The starting design was a 64-residue minibinder that laid two helices against a largely helical patch of bacterial 6,7-dimethyl-8-ribityllumazine synthase, an enzyme of riboflavin biosynthesis. Every structure and binding change described here was computed, not observed in an experiment.

Target sequence: MRGYRAGVASGDQRGGRPPAGAGAGLRVGIVRATWNPEIVDRLAAGARRGLDELGVAETTEVTVPGCFEIPFAAQVLAHSGQVNAIVVIGAVIRGETTHYELVSEGAAHGVMAVQLETGIPVGLGLVTVENTEQATARSEGAGGHNVGEDAAYVAVSMALLARDFPAG

Starting design: DDDDEDLTPEEREQKQKEAQVMAMIEEVYEPLMKEALKTNDLEEIISIIDEFAEQVDILLSFLD

Here is the predicted structure of the unmutated complex.
């Protein structure tokens, strides 16, 4: 079991992250859902903050209605030849519908399948939580914990790894 | 060791319905993805994504 370094106590969990500017020259897609817009806006702001710090100047953003559509858009972007990595942004909050489990699992599984089938890394900025307070705690501003920001760093880190090992 | 044997009849029926709906979503997904991959026109791609979302909403409503 590999440890999750981003969960360690110092507040800014950037250990093992690429240095500032390391993402220069990368082209990154952002796929975001519309539902729960307040939380999604916060997560997207975090993702953009991380990409900016990493020096990523070229981004393509696609908005989809809900989280079930995230893998579809991600697959289109991954096949387009226009991106080296993708960050997905979405929030699923329990208590909305009886489909909470199916939507959250379907979105996450679909994103994983896109990575495996296309070789384009995807940073998972999807929060699946019991309530808005938990979602807010995972979507903090600069200096805080933001799953969208973490996803940007993961996406870029994996894209850089892929450059080192281009043949599988 | 099959966890399905511990499910109530109602839970088993719900899981079967979910599996059927997921299969139907995949059946809609594949041809729309083929269509989306034939174009680089962003407006056309967005229109296809919206069609997929509409079909997903209809199919998920079978679980309500």
């Amino acid at each position: 079991m590999r440890g999750y370094r981003a969960g360690v106590a110092s507040g800014d969990q950037r250990g093992g992250r690429p240095p500032a500017g390391a993402g220069a020259g990368l082209r990154v897609g952002i796929v975001r859902a519309t539902w729960n817009p307040e939380i999604v806006d916060r997560l997207a702001a975090g993702a953009r903050r991380g990409l900016d710090e990493l020096g990523v100047a070229e981004t393509t953003e696609v908005t989809v209605p809900g989280c079930f559509e995230i893998p579809f858009a991600a697959q289109v972007l991954a096949h387009s030849g226009q991106v080296n990595a993708i960050v997905v942004i979405g929030a699923v909050i329990r208590g909305e519908t009886t489909h909470y489990e199916l939507v959250s699992e379907g979105a996450a599984h679909g994103v994983m399948a896109v990575q495996l089938e296309t070789g384009i890394p995807v940073g998972l900025g999807l929060v699946t939580v019991e309530n808005t307070e938990q979602a807010t705690a995972r979507s903090e501003g600069a200096g805080g914990h933001n799953v969208g920001e973490d996803a940007a760093y993961v996406a870029v880190s994996m894209a850089l790894l892929a450059r080192d090992f281009p043949a599988g | 060791d099959d966890d399905d044997e511990d499910l109530t009849p109602e839970e088993r029926e719900q899981k079967q319905k979910e599996a059927q709906v997921m299969a139907m979503i995949e059946e809609v997904y594949e041809p729309l993805m083929k269509e989306a991959l034939k174009t680089n026109d962003l407006e056309e791609i967005i229109s296809i994504i919206d069609e997929f979302a509409e079909q997903v909403d209809i199919l998920l409503s079978f679980l309500d």

The binder's Tyr29, Leu32, Met33, Ala36, Ile48, Ile49 and Phe52 surrounded target Phe72, while its Met22, Ile25, Val56 and Leu60 gathered around target Phe68. The binder's tail rested against target His99. Each round applied one or two swaps to the running best, initially this design.

The first swap was I46E, and predicted affinity rose sharply. Neither the old isoleucine nor the new glutamate, on the second helix, held a steady contact with the target, and binder Leu60 slipped off target Phe68. The contacts do not explain the gain, though a polar side chain may suit this spot better than a greasy one. I46E was carried forward.

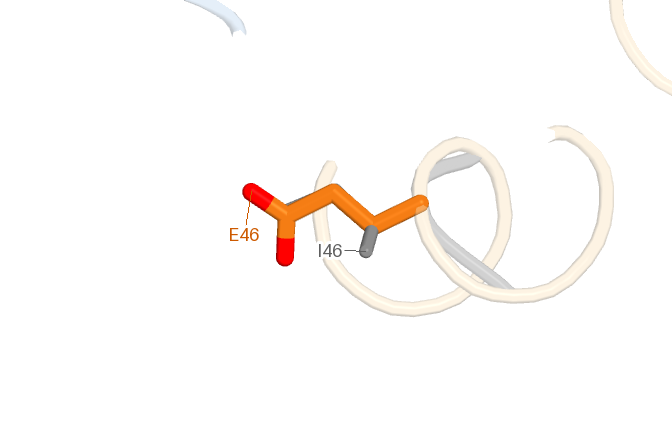
I46E, with the old side chain gray and the new one orange; target residues, blue in other close-ups, are too distant to appear. These views use one predicted model apiece and draw its polar contacts as dashes; the discussion ignores those that don't recur across predictions.

One would expect E18S/L60R to bind far more weakly than the running best. Glu18, on the first helix, had leaned on target Leu102, and Leu60, on the second, had met target His99 through packing and a backbone hydrogen bond. The variant could not be placed reliably, and neither swap could be blamed alone.

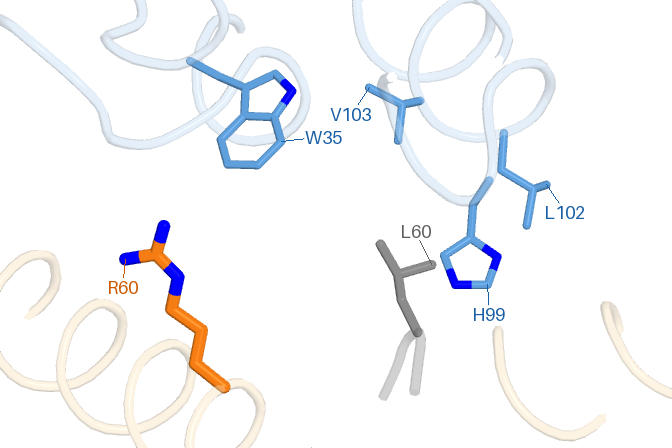
L60R overlaid on the earlier pose, near target Trp35, His99, Leu102 and Val103.

F52L/L60N came out as much the weaker binder in prediction, with no dependable docked structure. Phe52 had pressed against target Glu69 and Phe72 from the second helix. Losing its ring while making position 60 polar plausibly removed hydrophobic packing at both sites.

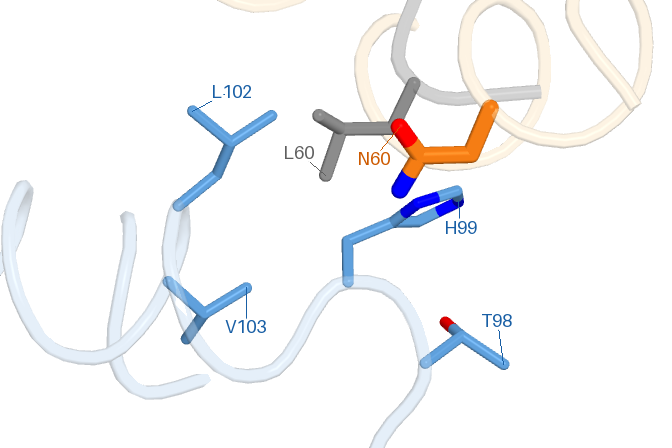
L60N overlaid on the earlier pose, near target Thr98, His99, Leu102 and Val103.

M33W/I48Y, one swap on each helix, was predicted to be strongly affinity-reducing. Trp33 kept methionine's contacts with target Phe72 and Gln75 but traded Val76 for His79. Tyr48 stayed on target Phe72, and binder Tyr29 gained a hydrogen bond to the backbone of target Pro71. Perhaps the bulkier rings fitted poorly despite that extra bond.

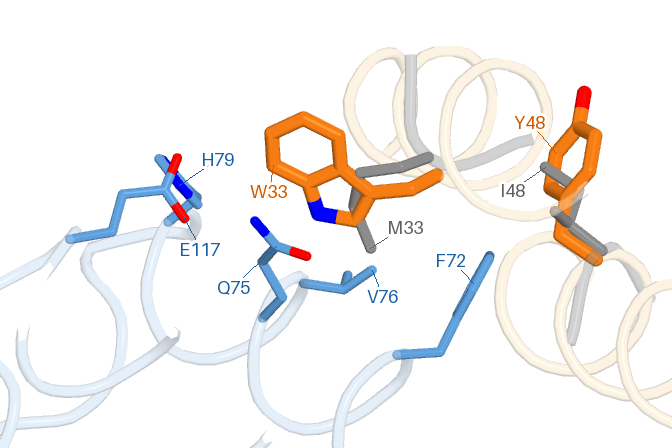
M33W/I48Y with target Phe72, Gln75, Val76, His79 and Glu117.

L60F was a large computed step back from the running best. Phenylalanine preserved the hydrophobic character of the leucine beside target His99, but no trustworthy pose emerged to show how the ring would sit.

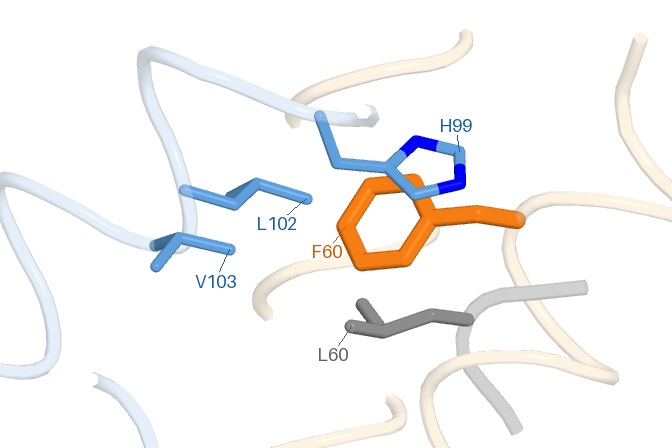
L60F overlaid on the earlier pose, near target His99, Leu102 and Val103.

E18L/D64N was classed as greatly lowering predicted affinity. It neutralized Glu18, beside target Leu102, and the terminal Asp64, which had hydrogen-bonded to target His99. Either acid may have mattered, but the variant's placement was too uncertain to tell.

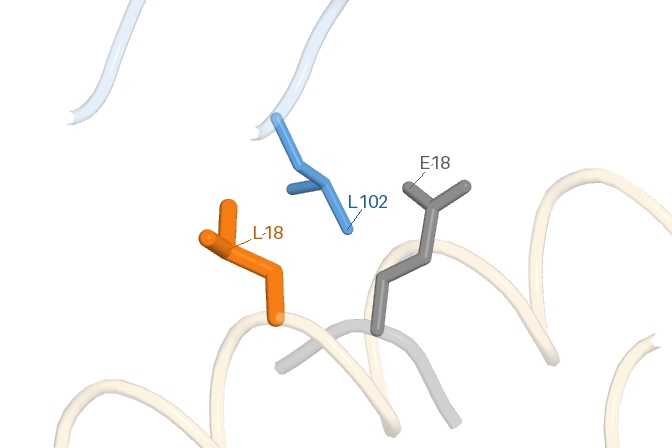
E18L overlaid on the earlier pose, near target Leu102.

With I25M, modelled affinity fell steeply, and the binder found no convincing position. Ile25 had sat against target Phe68 from the first helix. Its compact, branched shape may support that ring better than a long, flexible methionine does.

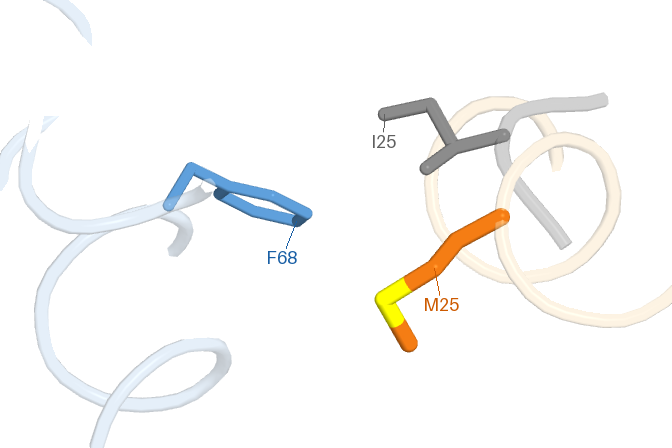
I25M overlaid on the earlier pose, near target Phe68.

I45K/D50G, both on the second helix, would be expected to bind more weakly. Lys45 still touched target Val76, but brought a charge to a hydrophobic contact. Gly50 gave up aspartate's glancing contact with target Pro65, and glycine tends to loosen helices. Binder Ala36 also left target Phe72, while binder Ile49 exchanged target Val64 for Val76. Either swap could have contributed.

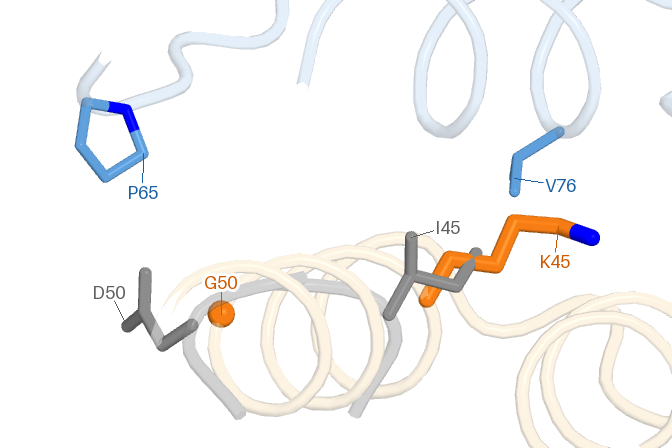
I45K/D50G with target Pro65 and Val76.

The L42V variant was built from the running best and was the stronger predicted binder. Early in the second helix, leucine had grazed target Val62, whereas valine brushed Thr60, Glu61 and Val62 along that strand. Binder Glu46 gained a hydrogen bond to the backbone of target Thr63, and binder Ile49 reached target Glu69. The smaller side chain may have let the helix settle closer. L42V joined I46E in the running best.

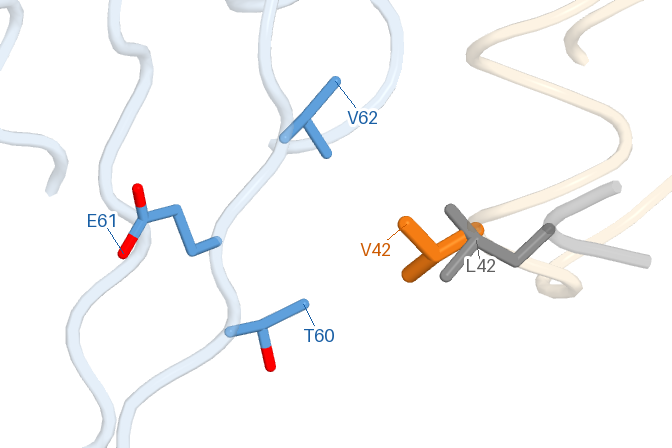
L42V with target Thr60, Glu61 and Val62.

L60F, tried on this new background, was computed to reduce affinity heavily. The leucine it replaced had still been resting on target His99, and again there was no reliable pose to explain the loss.

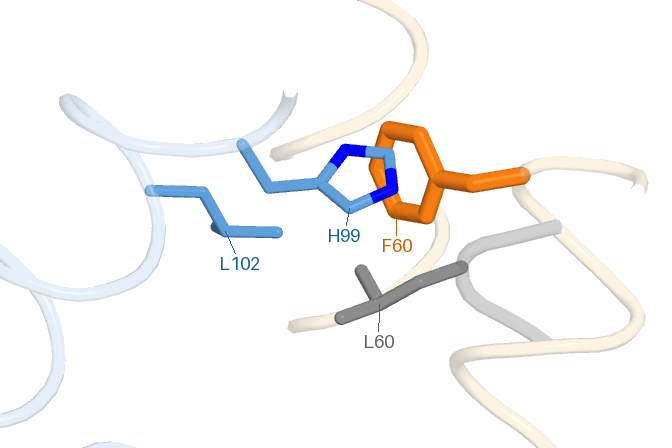
L60F with target His99 and Leu102.

M33L/L63Y marked a major predicted regression and left the binding geometry unresolved. Met33 had spanned target Phe72, Gln75 and Val76, while Leu63, ending the second helix, had only skimmed target His99 and Leu102. Leucine may lack methionine's reach, or tyrosine may have been awkward at the tail.

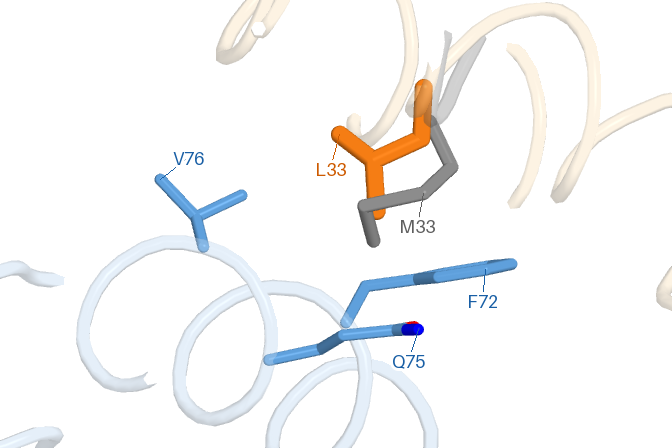
M33L with target Phe72, Gln75 and Val76.

The prediction for E46R/I48S was a severe loss of affinity. Arg46 kept the hydrogen bond to the backbone of target Thr63, and Ser48 still touched target Phe72, but binder Ile49 lost target Glu69. A small, polar serine offers an aromatic ring little cover, although the charge reversal could equally have been responsible.

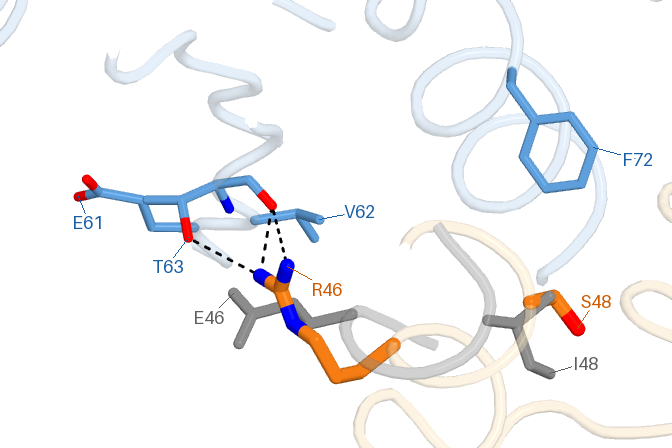
E46R/I48S with target Glu61, Val62, Thr63 and Phe72.

As a result of L32A, predicted affinity plunged, and no clear docking arrangement remained. Leu32, on the first helix, had formed part of the wall around target Phe72. Alanine was probably too short to fill that space.

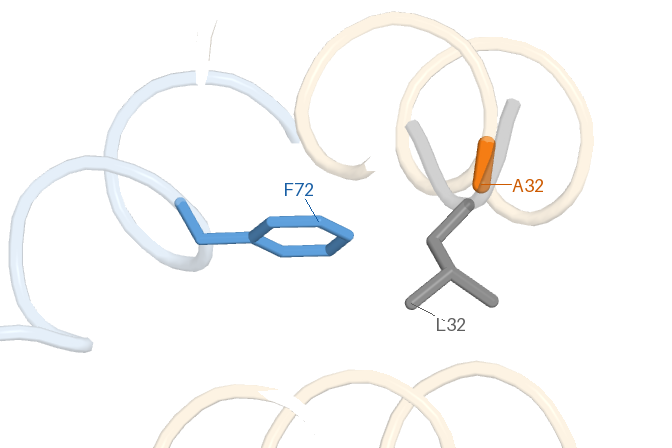
L32A overlaid on the earlier pose, near target Phe72.

One would expect L60F/F62L to bind more tightly than the running best. Phe60 kept the packing and backbone hydrogen bond with target His99 and also reached target Phe68 and Leu102. Position 62, late in the second helix, had no lasting target contact before or after. Yet L60F alone had fared badly on this same background, so F62L made the difference when Phe60 was present, perhaps by letting the helix end accommodate the new ring. F62L was never tried alone. Both swaps were carried forward.

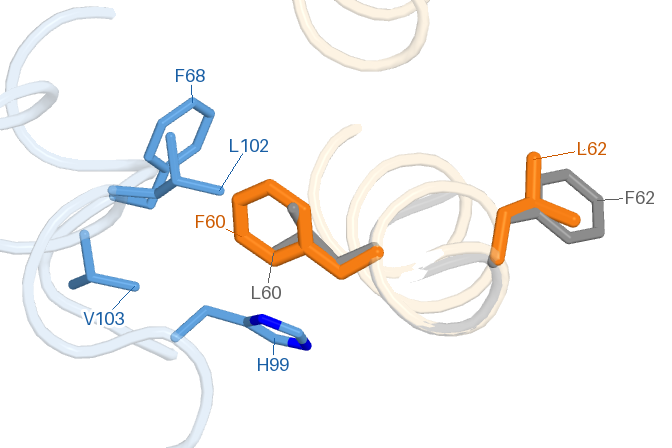
L60F/F62L with target Phe68, His99, Leu102 and Val103.

The N40G variant was modelled as by far the weaker binder, with no settled pose. Asn40, in the loop between the helices, had made only faint contact with target Ser80 and Gln82. That hardly explains the loss, though glycine may have made the connection too floppy.

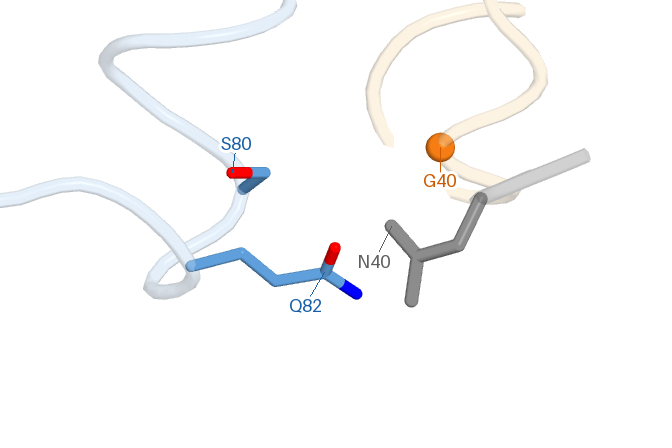
N40G overlaid on the earlier pose, near target Ser80 and Gln82.

F52Y was predicted to be roughly affinity-neutral. Tyrosine lay against target Glu69 and Phe72 just as phenylalanine had, suggesting that the ring did the work and the hydroxyl added little. The running best kept Phe52.

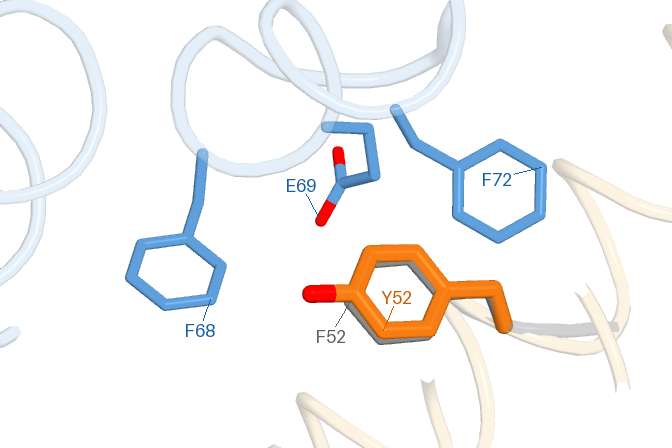
F52Y with target Phe68, Glu69 and Phe72.

L32F brought essentially no computed change. The larger residue stayed on target Phe72, while binder Ile48 lost touch with that ring, so one hydrophobic contact may have offset another. Leu32 stayed.

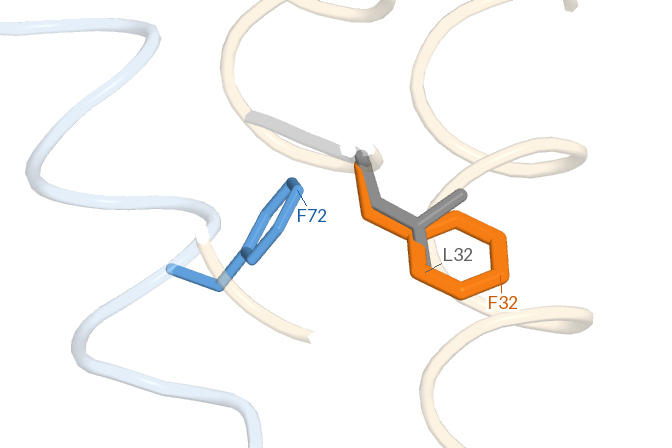
L32F with target Phe72.

E46L was classed as strongly reducing predicted affinity, and its placement was uncertain. By now Glu46 was hydrogen-bonding to both the backbone and the side chain of target Thr63, which a leucine side chain cannot do. As with the original isoleucine, a hydrophobic residue seemed a poor match here.

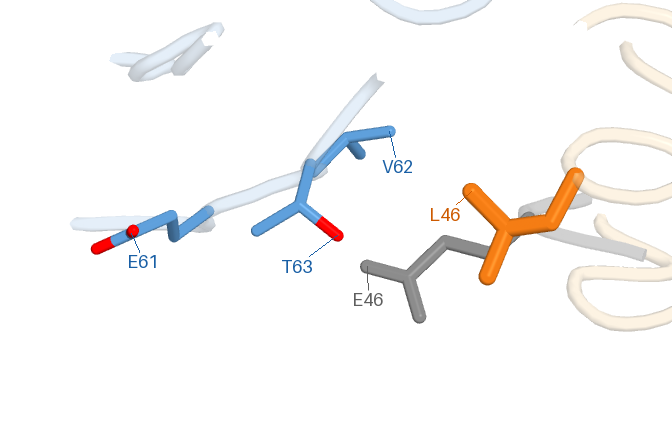
E46L overlaid on the earlier pose, near target Glu61, Val62 and Thr63.

The best design overall was L42V/I46E/L60F/F62L, which ranked far above the start in predicted binding and had a confidently modelled interface.

Final design: DDDDEDLTPEEREQKQKEAQVMAMIEEVYEPLMKEALKTNDVEEIESIIDEFAEQVDILFSLLD

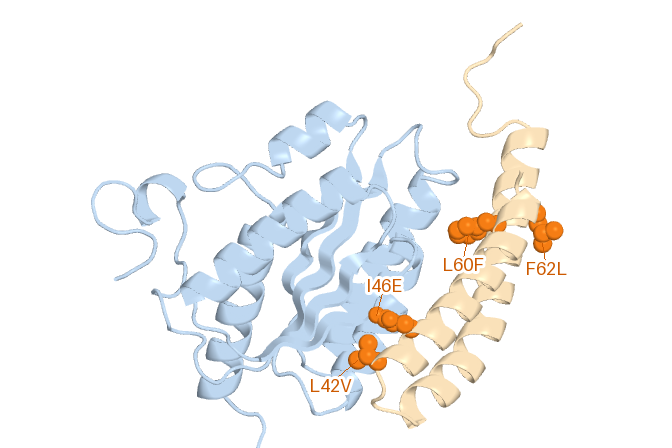
The final complex, with the target pale blue, the binder pale orange and the side chains of L42V/I46E/L60F/F62L as orange spheres.

Against this target, the predictions favor close hydrophobic cover for Phe72 and Phe68. Around target Phe72, that means leucine or phenylalanine at binder position 32 and phenylalanine or tyrosine at 52, supported by Tyr29, Ala36 and Ile49. Binder Met33, Ile48 and nearby Ile45 look worth keeping, though they were changed only in paired swaps. Around target Phe68, the favored set is binder Met22, Ile25 and Val56, plus Phe60 provided Leu62 accompanies it. At the edges, the predictions favor a small valine at binder position 42, a glutamate at 46 to hydrogen-bond with target Thr63, and a tail that stays against target His99. They disfavor methionine at binder position 25, alanine at 32, glycine at 40 and a greasy side chain at 46.